# Substitutions in an antibody Fv against excinuclease ABC subunit C

The target was excinuclease ABC subunit C from Omnitrophica bacterium.

Target sequence: MHYVYILQSQTDREKYYVGLTDNIERRLGQHNHSPTCNYTKKYAPWELRMYLAFKDRQKASEFEVYLKSPSGKAFLQKRLI

Starting Fv, numbered sequentially along each chain: VH: DVKLVESGGGLVKLGGSLKLSCAASGFTLSFGDMSWVRQTPEKRLELVATIVFPDGGTYHPDTMKGRFTISRDNAKNTLYLQMSSLKSEDTALYYCARFVSSSDTDSSYWGQGTTLTVSS VL: DVVMTQTPLSLPVSLGDPASISCRSSQSLDDNFGETYLHWYLQKPGQSPKLLIYKVSNRASGVPDKFSGSGSGTDFTLKISRVEAEDQGVYFCSQKKQNPYTFGGGTKLEIK

Here is the predicted structure of the unmutated complex.
């Protein structure tokens, strides 16, 4: 299974992160304990807000691309968080 | 391989109408946003219209009120731009474009463009 | 709509010299997902625009490291460390934070 997931910052509830992974538990642990970028480090710790599971890796990737577009961000904010 | 091919441009009289087509391959047209972007003779780039996923909603700049309609035919994987009430300022090279963004990269795909000339 | 203001509009440069192009947006291009939606395009003569730099500072595939981008919020800069003949063309900044996407007026870079 391939997961498109949304995290919400625990230190600033207006901050979010969208990602793609095969293992949500491991990836969330990485964001909270070993962050690799300044944004995820600045707003750690993170909690899982929601996710969508895909059987098809290509479809999961296409959906992540959509969620990072302006229309996908609007959908995400209205329907997913 | 993403490929976009525009067609349908030409010479049109003031007030006339024209429909542009964009044949898409290498991706599913209906999943994601698609745009028409024009380049004026002064080399300025202006987004003309965008059609969005999932509901097919449309966006256009404040200056394009009611004259242009973007649409898609998912079975033919083809994007359209219906233009009416053409003005001299609509003379431009019209591109079909797809803009892609992900966590790791960003890409843009542009066709070669099709030219519209509006004459008096 | 987000207005993109680009300076200079014309940039004559001696071969091998550095070049710098400024872009300003009428509103912040930062979002609450950790992204900044400022992009740079190069359009060489007779070609369609090609993505050069995405999200402020990331080089597109195949773009040499002489191109660098910087900035945040509303103020952005593209730098070229050593201009060569193949760098001639029109450079555009663009925002993709919100529809409709908008572009700067372009900067024509040419070897003088």
């Amino acid at each position: 299974m391939h997961y498109v997931y949304i995290l919400q910052s625990q230190t600033d509830r207006e901050k979010y992160y969208v990602g793609l992974t095969d293992n949500i538990e491991r990836r969330l642990g990485q964001h909270n304990h070993s962050p690799t970028c300044n944004y995820t480090k600045k707003y750690a710790p993170w909690e899982l807000r929601m996710y969508l599971a895909f059987k098809d890796r290509q479809k999961a990737s296409e959906f992540e691309v959509y969620l990072k577009s302006p229309s996908g961000k609007a959908f995400l904010q209205k329907r997913l968080i | 391989d993403v490929k976009l091919v525009e067609s349908g441009g030409g010479l049109v009289k003031l007030g006339g109408s024209l429909k542009l087509s964009c044949a898409a391959s290498g991706f599913t047209l209906s999943f994601g946003d698609m745009s028409w972007v024009r380049q004026t003779p002064e080399k300025r780039l202006e987004l003309v219209a965008t059609i969005v996923f999932p509901d097919g909603g449309t966006y256009h700049p404040d200056t394009m009120k009611g004259r242009f309609t973007i649409s898609r035919d998912n079975a033919k994987n083809t994007l359209y731009l219906q233009m009416s009430s053409l003005k001299s300022e609509d003379t431009a090279l019209y591109y079909c474009a797809r803009f892609v963004s992900s966590s790791d990269t960003d890409s843009s795909y542009w066709g070669q463009g099709t030219t519209l000339t509006v004459s008096s | 709509d987000v207005v993109m203001t680009q300076t200079p509009l014309s940039l004559p440069v001696s071969l091998g010299d550095p070049a710098s192009i400024s872009c300003r947006s009428s509103q912040s291009l930062d979002d609450n997902f950790g992204e900044t939606y400022l992009h740079w395009y190069l359009q060489k003569p007779g070609q369609s625009p090609k993505l050069l730099i995405y999200k402020v500072s990331n080089r597109a595939s195949g773009v040499p490291d002489k191109f660098s981008g910087s900035g945040s919020g509303t103020d952005f800069t593209l730098k070229i460390s050593r201009v060569e003949a193949e760098d001639q063309g029109v450079y555009f900044c663009s925002q993709k934070k919100q529809n409709p996407y908008t572009f700067g007026g372009g900067t024509k870079l040419e070897i003088k």

All structures and binding effects described here were computed, not measured.

Variant 1. Tyrosine in place of light-chain Asn99 ranked higher than the starting design. The asparagine had only grazed target Pro70, whereas the tyrosine packed against Pro70 and Ser71 and hydrogen-bonded to Ser71. Aromatic rings sit well against proline, which probably outweighed the loss of some heavy-chain packing and of hydrogen bonds from heavy-chain Asp33 and Phe53. The substitution was kept.

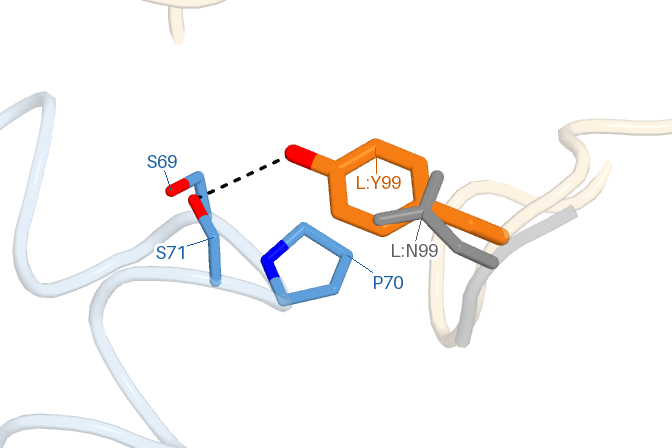
Tyrosine (orange) in place of light-chain Asn99 (gray), with target Ser69, Pro70 and Ser71 (blue). In every panel, a dashed line is a polar contact in that particular model; the text counts only contacts that most of the models share.

Variant 2. With tyrosine in place of light-chain Asn32, the predicted effect was strongly negative. The asparagine had hydrogen-bonded to the backbone of target Glu14, while its own backbone bonded to target Tyr16 and Tyr39. The variant could not be placed reliably on the target and was dropped. A bulky ring may have disturbed this closely paired loop.

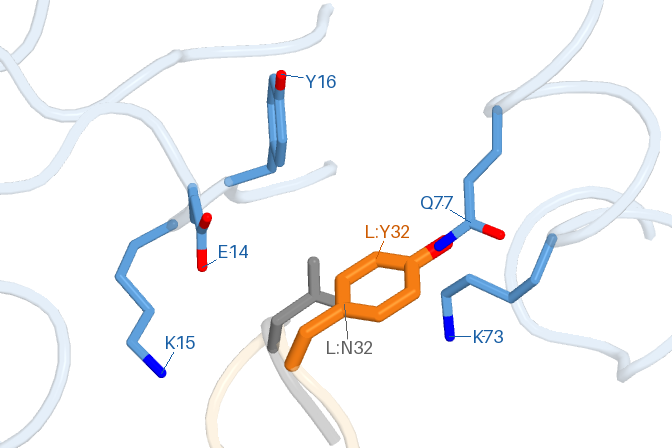
Tyrosine in place of light-chain Asn32, overlaid on the earlier pose near target Glu14, Lys15 and Tyr16.

Variant 3. Tyrosine in place of light-chain Gly34, with aspartate in place of light-chain Tyr99, came out far behind in the prediction. The glycine had lightly touched target Tyr39, and Tyr99 had covered target Pro70 and Ser71. No trustworthy complex emerged to show what either new residue did, and neither was kept.

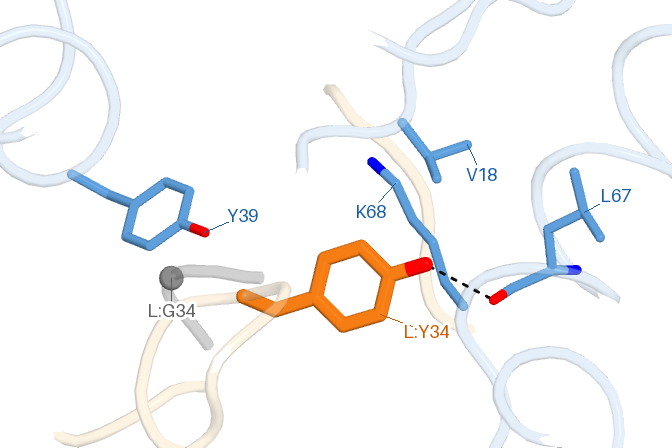
Tyrosine in place of light-chain Gly34, with target Val18, Tyr39, Leu67 and Lys68.

Variant 4. Aspartate in place of light-chain Tyr99, this time alone, ranked far lower than the best design so far. Its placement was uncertain, but a short, charged group seemed a poor replacement for a ring against target Pro70. This substitution could by itself account for variant 3, leaving the effect of tyrosine at light-chain position 34 unknown.

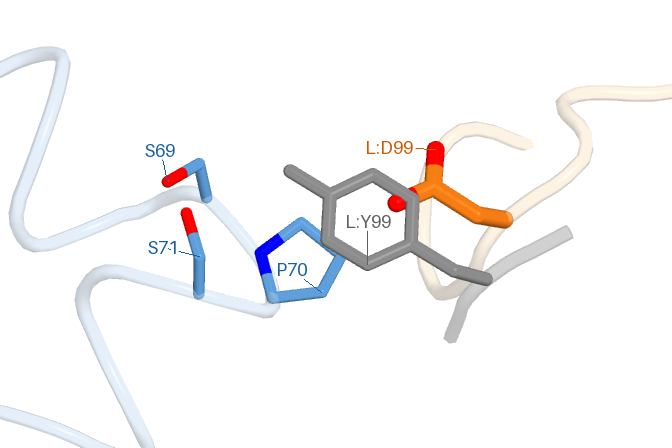
Aspartate in place of light-chain Tyr99, with target Ser69, Pro70 and Ser71.

Variant 5. Methionine in place of heavy-chain Pro54 and tryptophan in place of light-chain Tyr101 were together expected to hurt badly. The original residues had rested on target Tyr66 and Pro70, respectively. Methionine may have loosened its loop, or tryptophan may have crowded the target proline, but there was no dependable structure to support either idea. Both were discarded.

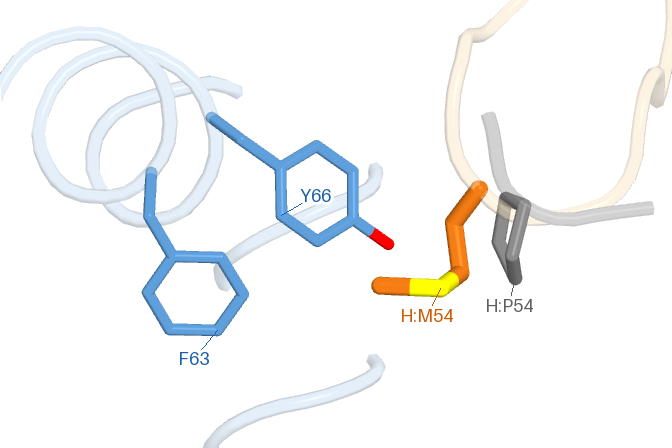
Methionine in place of heavy-chain Pro54, with target Phe63 and Tyr66.

Variant 6. Serine in place of heavy-chain Asp33, plus threonine in place of heavy-chain Phe53, ranked much lower. The aspartate had only brushed target Ser69, while the phenylalanine had packed against target Tyr66. A charge and a hydrophobic surface were removed at once, and the resulting model was too uncertain to say which mattered. The pair was set aside.

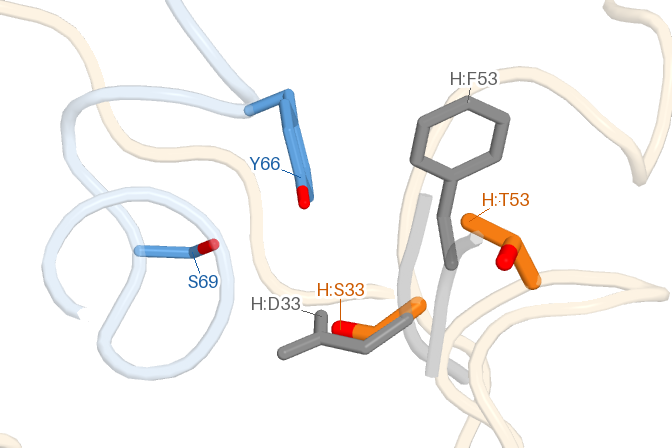
Serine and threonine in place of heavy-chain Asp33 and Phe53, overlaid on the earlier pose near target Tyr66 and Ser69.

Variant 7. The predicted effect of threonine in place of light-chain Tyr99 was sharply negative, so the tyrosine stayed. No reliable binding arrangement was found. Threonine was probably too short to cover target Pro70 and Ser71, although that hardly explained so large a drop, since the starting asparagine had also made little contact there.

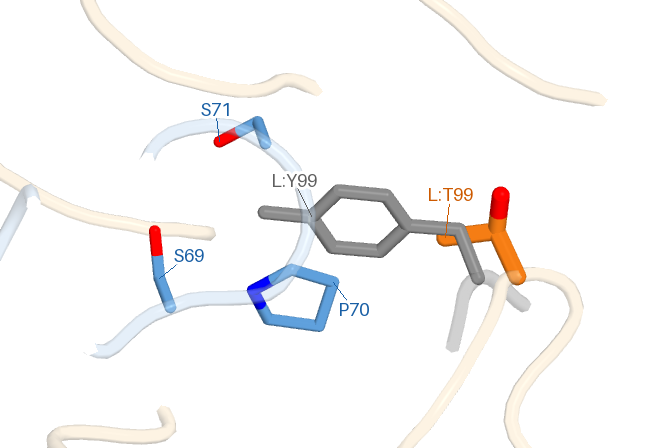
Threonine in place of light-chain Tyr99, with target Ser69, Pro70 and Ser71.

Variant 8. Tryptophan in place of light-chain Phe33 ranked lower and was not kept. It preserved the packing against target Tyr16, Val18, Lys73 and Leu76 and also reached Ile81. However, light-chain Asp31 lost its salt bridge to target Lys73, and light-chain Asn32 switched a hydrogen bond from target Glu14 to Lys15. The larger ring apparently gained contact at its neighbours' expense.

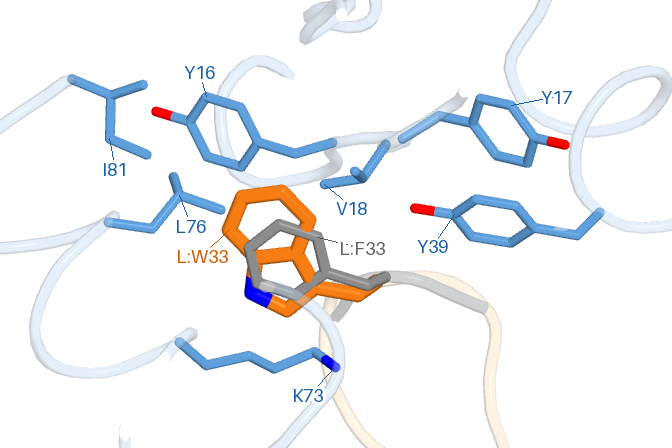
Tryptophan in place of light-chain Phe33, with target Tyr16, Val18, Lys73, Leu76 and Ile81.

Variant 9. Lysine in place of light-chain Gln98 left the ranking essentially unchanged. Both side chains merely skimmed target Pro70, so the added charge seemed to have no partner. The best design so far retained glutamine.

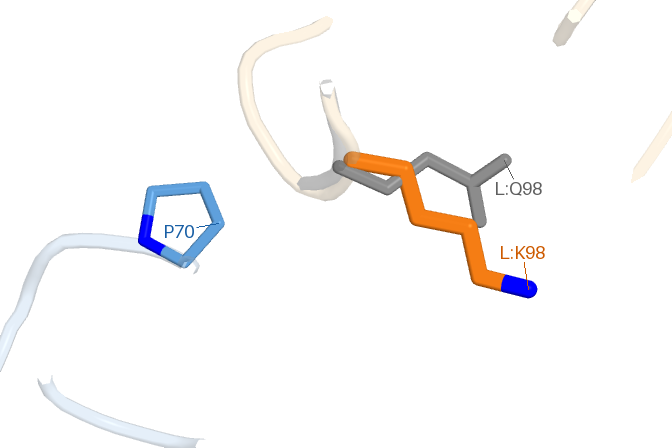
Lysine in place of light-chain Gln98, with target Pro70.

Variant 10. Isoleucine in place of heavy-chain Phe53 and methionine in place of heavy-chain Ser101 came out about level in the prediction and were not adopted. Isoleucine made less contact with target Tyr66, and methionine, like serine, scarcely met target Glu64, Val65 and Lys68. Possibly in compensation, heavy-chain Phe31 gained packing against target Phe63 and Tyr66, and heavy-chain Ser30 hydrogen-bonded to target Glu62.

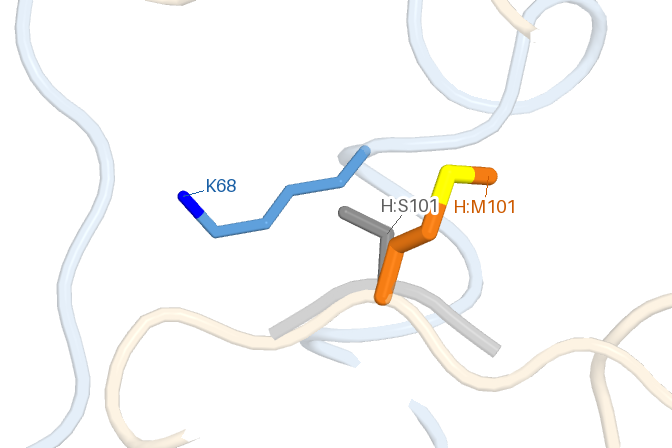
Methionine in place of heavy-chain Ser101, with target Lys68.

Variant 11. Alanine in place of heavy-chain Asp33, with asparagine in place of heavy-chain Phe53, was expected to hurt greatly and was dropped. The model was too uncertain to show what became of their contacts with target Ser69 and Tyr66. As in variant 6, the aspartate was removed while position 53 turned polar, so either change could have been responsible.

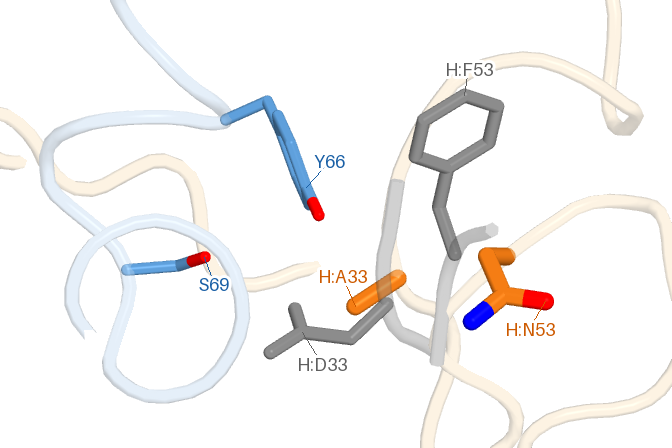
Alanine and asparagine in place of heavy-chain Asp33 and Phe53, overlaid on the earlier pose near target Tyr66 and Ser69.

Variant 12. Phenylalanine in place of both heavy-chain Pro54 and light-chain Gly34 came out ahead in the prediction. Where the glycine had hardly reached target Tyr39, the new light-chain ring packed against target Tyr16, Lys73, Leu76 and Gln77. Heavy-chain Phe54 maintained contact with target Tyr66, which gained heavy-chain Phe31 and Val52 as partners but lost Phe53. The added nonpolar contact plausibly outweighed the loss of the salt bridge from light-chain Asp31 to target Lys73, though neither substitution was tested alone. This became the best design so far.

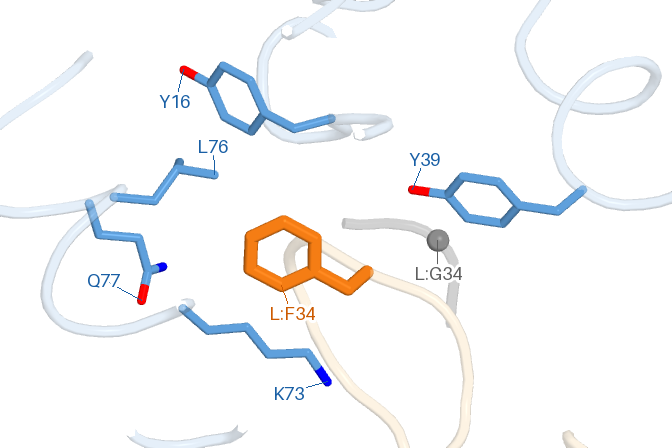
Phenylalanine in place of light-chain Gly34, with the old binder overlaid on the new pose near target Tyr16, Lys73, Leu76 and Gln77.

Variant 13. Glycine in place of heavy-chain Ser102 and aspartate in place of light-chain Tyr37 were expected to help, and both were carried forward. The serine had made only marginal contact, whereas the glycine backbone hydrogen-bonded to target Lys68. The aspartate replaced packing against target Lys73 with a salt bridge, and light-chain Asp31 regained its own bridge to that lysine. Heavy-chain Ser103 also bonded to the backbone of target Leu20, and light-chain Lys55 no longer sat near the like charge of target Lys68. Better charge pairing and a more pliable loop may both have contributed.

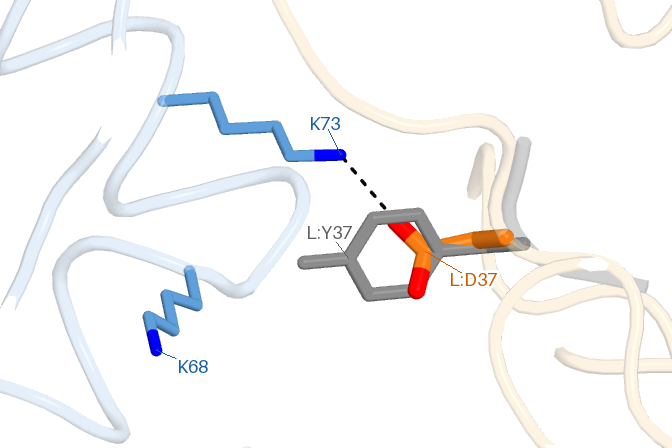
Aspartate in place of light-chain Tyr37, with target Lys68 and Lys73.

Variant 14. For alanine in place of heavy-chain Ser101 with proline in place of light-chain Asp31, the predicted effect was negative. Alanine packed against target Lys68 as serine had. Proline, however, gave up the salt bridge to target Lys73 and the backbone hydrogen bond to target Lys15, making it the likelier cause, though this was not isolated. Neither was retained.

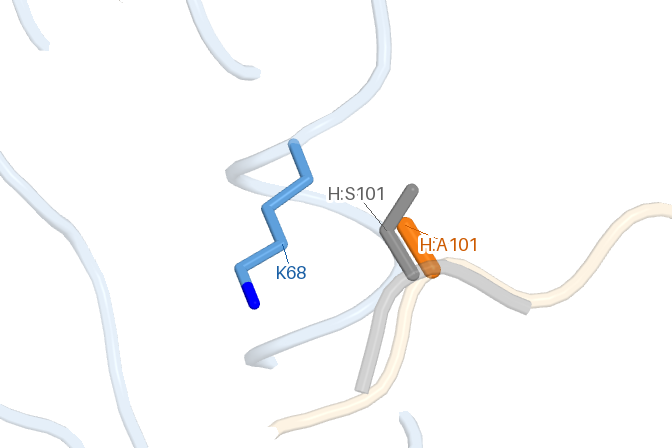
Alanine in place of heavy-chain Ser101, with target Lys68.

Variant 15. Leucine in place of light-chain Glu35 and tyrosine in place of light-chain Asp37 ranked far lower and were discarded. The glutamate had lain against target Tyr39, but leucine found no stable contact. The restored tyrosine only grazed target Lys68, forfeiting the salt bridge to Lys73. The disruption appeared to spread, as heavy-chain Arg98 lost its bridge to target Glu62 and heavy-chain Ser103 lost hydrogen bonds to target Tyr17 and Leu20.

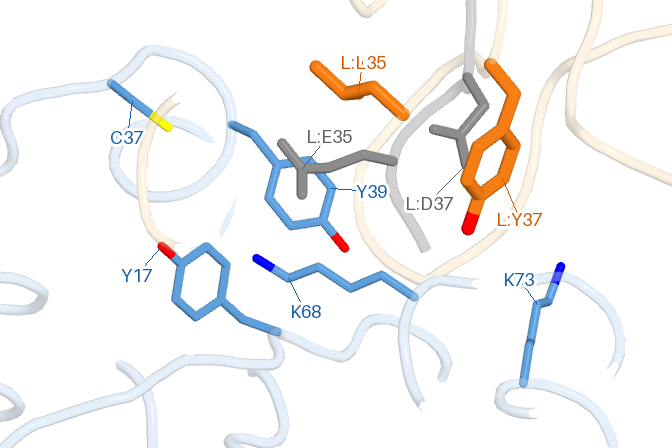
Leucine and tyrosine in place of light-chain Glu35 and Asp37, with target Tyr39, Lys68 and Lys73.

Variant 16. Leucine in place of both heavy-chain Gly32 and light-chain Tyr99 fell far behind in the prediction and was not kept. The heavy-chain leucine traded a backbone hydrogen bond to target Glu62 for packing against Val65, while neighbouring heavy-chain Phe31 lost its packing against target Phe63 and Tyr66. The light-chain leucine did not sustain the contacts with target Pro70 and Ser71. Losses at either site could have explained the result.

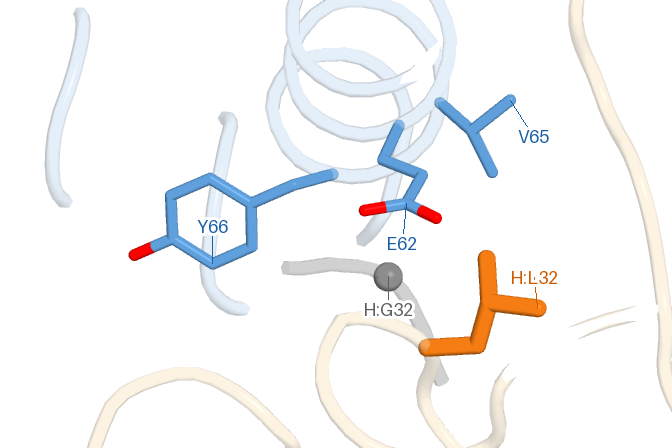
Leucine in place of heavy-chain Gly32, with target Glu62, Val65 and Tyr66.

Variant 13 was the best design overall, ranking far higher than the start with a confidently predicted interface. It carried heavy-chain Phe54 and Gly102 and light-chain Phe34, Asp37 and Tyr99.

Final sequence: VH: DVKLVESGGGLVKLGGSLKLSCAASGFTLSFGDMSWVRQTPEKRLELVATIVFFDGGTYHPDTMKGRFTISRDNAKNTLYLQMSSLKSEDTALYYCARFVSGSDTDSSYWGQGTTLTVSS VL: DVVMTQTPLSLPVSLGDPASISCRSSQSLDDNFFETDLHWYLQKPGQSPKLLIYKVSNRASGVPDKFSGSGSGTDFTLKISRVEAEDQGVYFCSQKKQYPYTFGGGTKLEIK

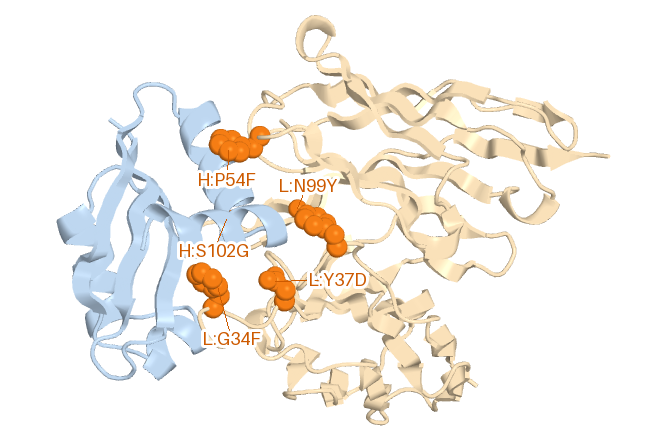
The final complex, with the target pale blue, the binder pale orange and side chains that differ from the start as orange spheres.

In the light chain, the predictions favored aromatic rings on two target surfaces and acidic partners for a lysine. Light-chain Tyr99 and Tyr101 covered target Pro70, with Tyr99 the only gain traced to a single substitution. Light-chain Phe33 and Phe34 met the patch around target Tyr16 and Gln77, while light-chain Asp31 and Asp37 paired with target Lys73. The backbone of light-chain residues 31 to 33 hydrogen-bonded to the target strand at Lys15 and Tyr16.

In the heavy chain, the predictions favored hydrophobic Phe31, Val52 and Phe54 around Tyr66 on the target helix. Heavy-chain Gly32 and Gly102 offered backbone hydrogen bonds to target Glu62 and Lys68, and the small, polar heavy-chain Ser103 bonded to target Tyr17, Leu20 and Glu64. Heavy-chain Arg98 and Asp104, never varied, formed salt bridges with target Glu62 and Arg27.

The predictions disfavored aspartate or threonine at light-chain position 99, tyrosine at 32 and tryptophan at 33. Less certainly, because the evidence came from paired substitutions, they also argued against removing the light-chain acids at 31, 35 and 37, enlarging heavy-chain Gly32, combining heavy-chain Met54 with light-chain Trp101, or losing heavy-chain Asp33 while making position 53 polar.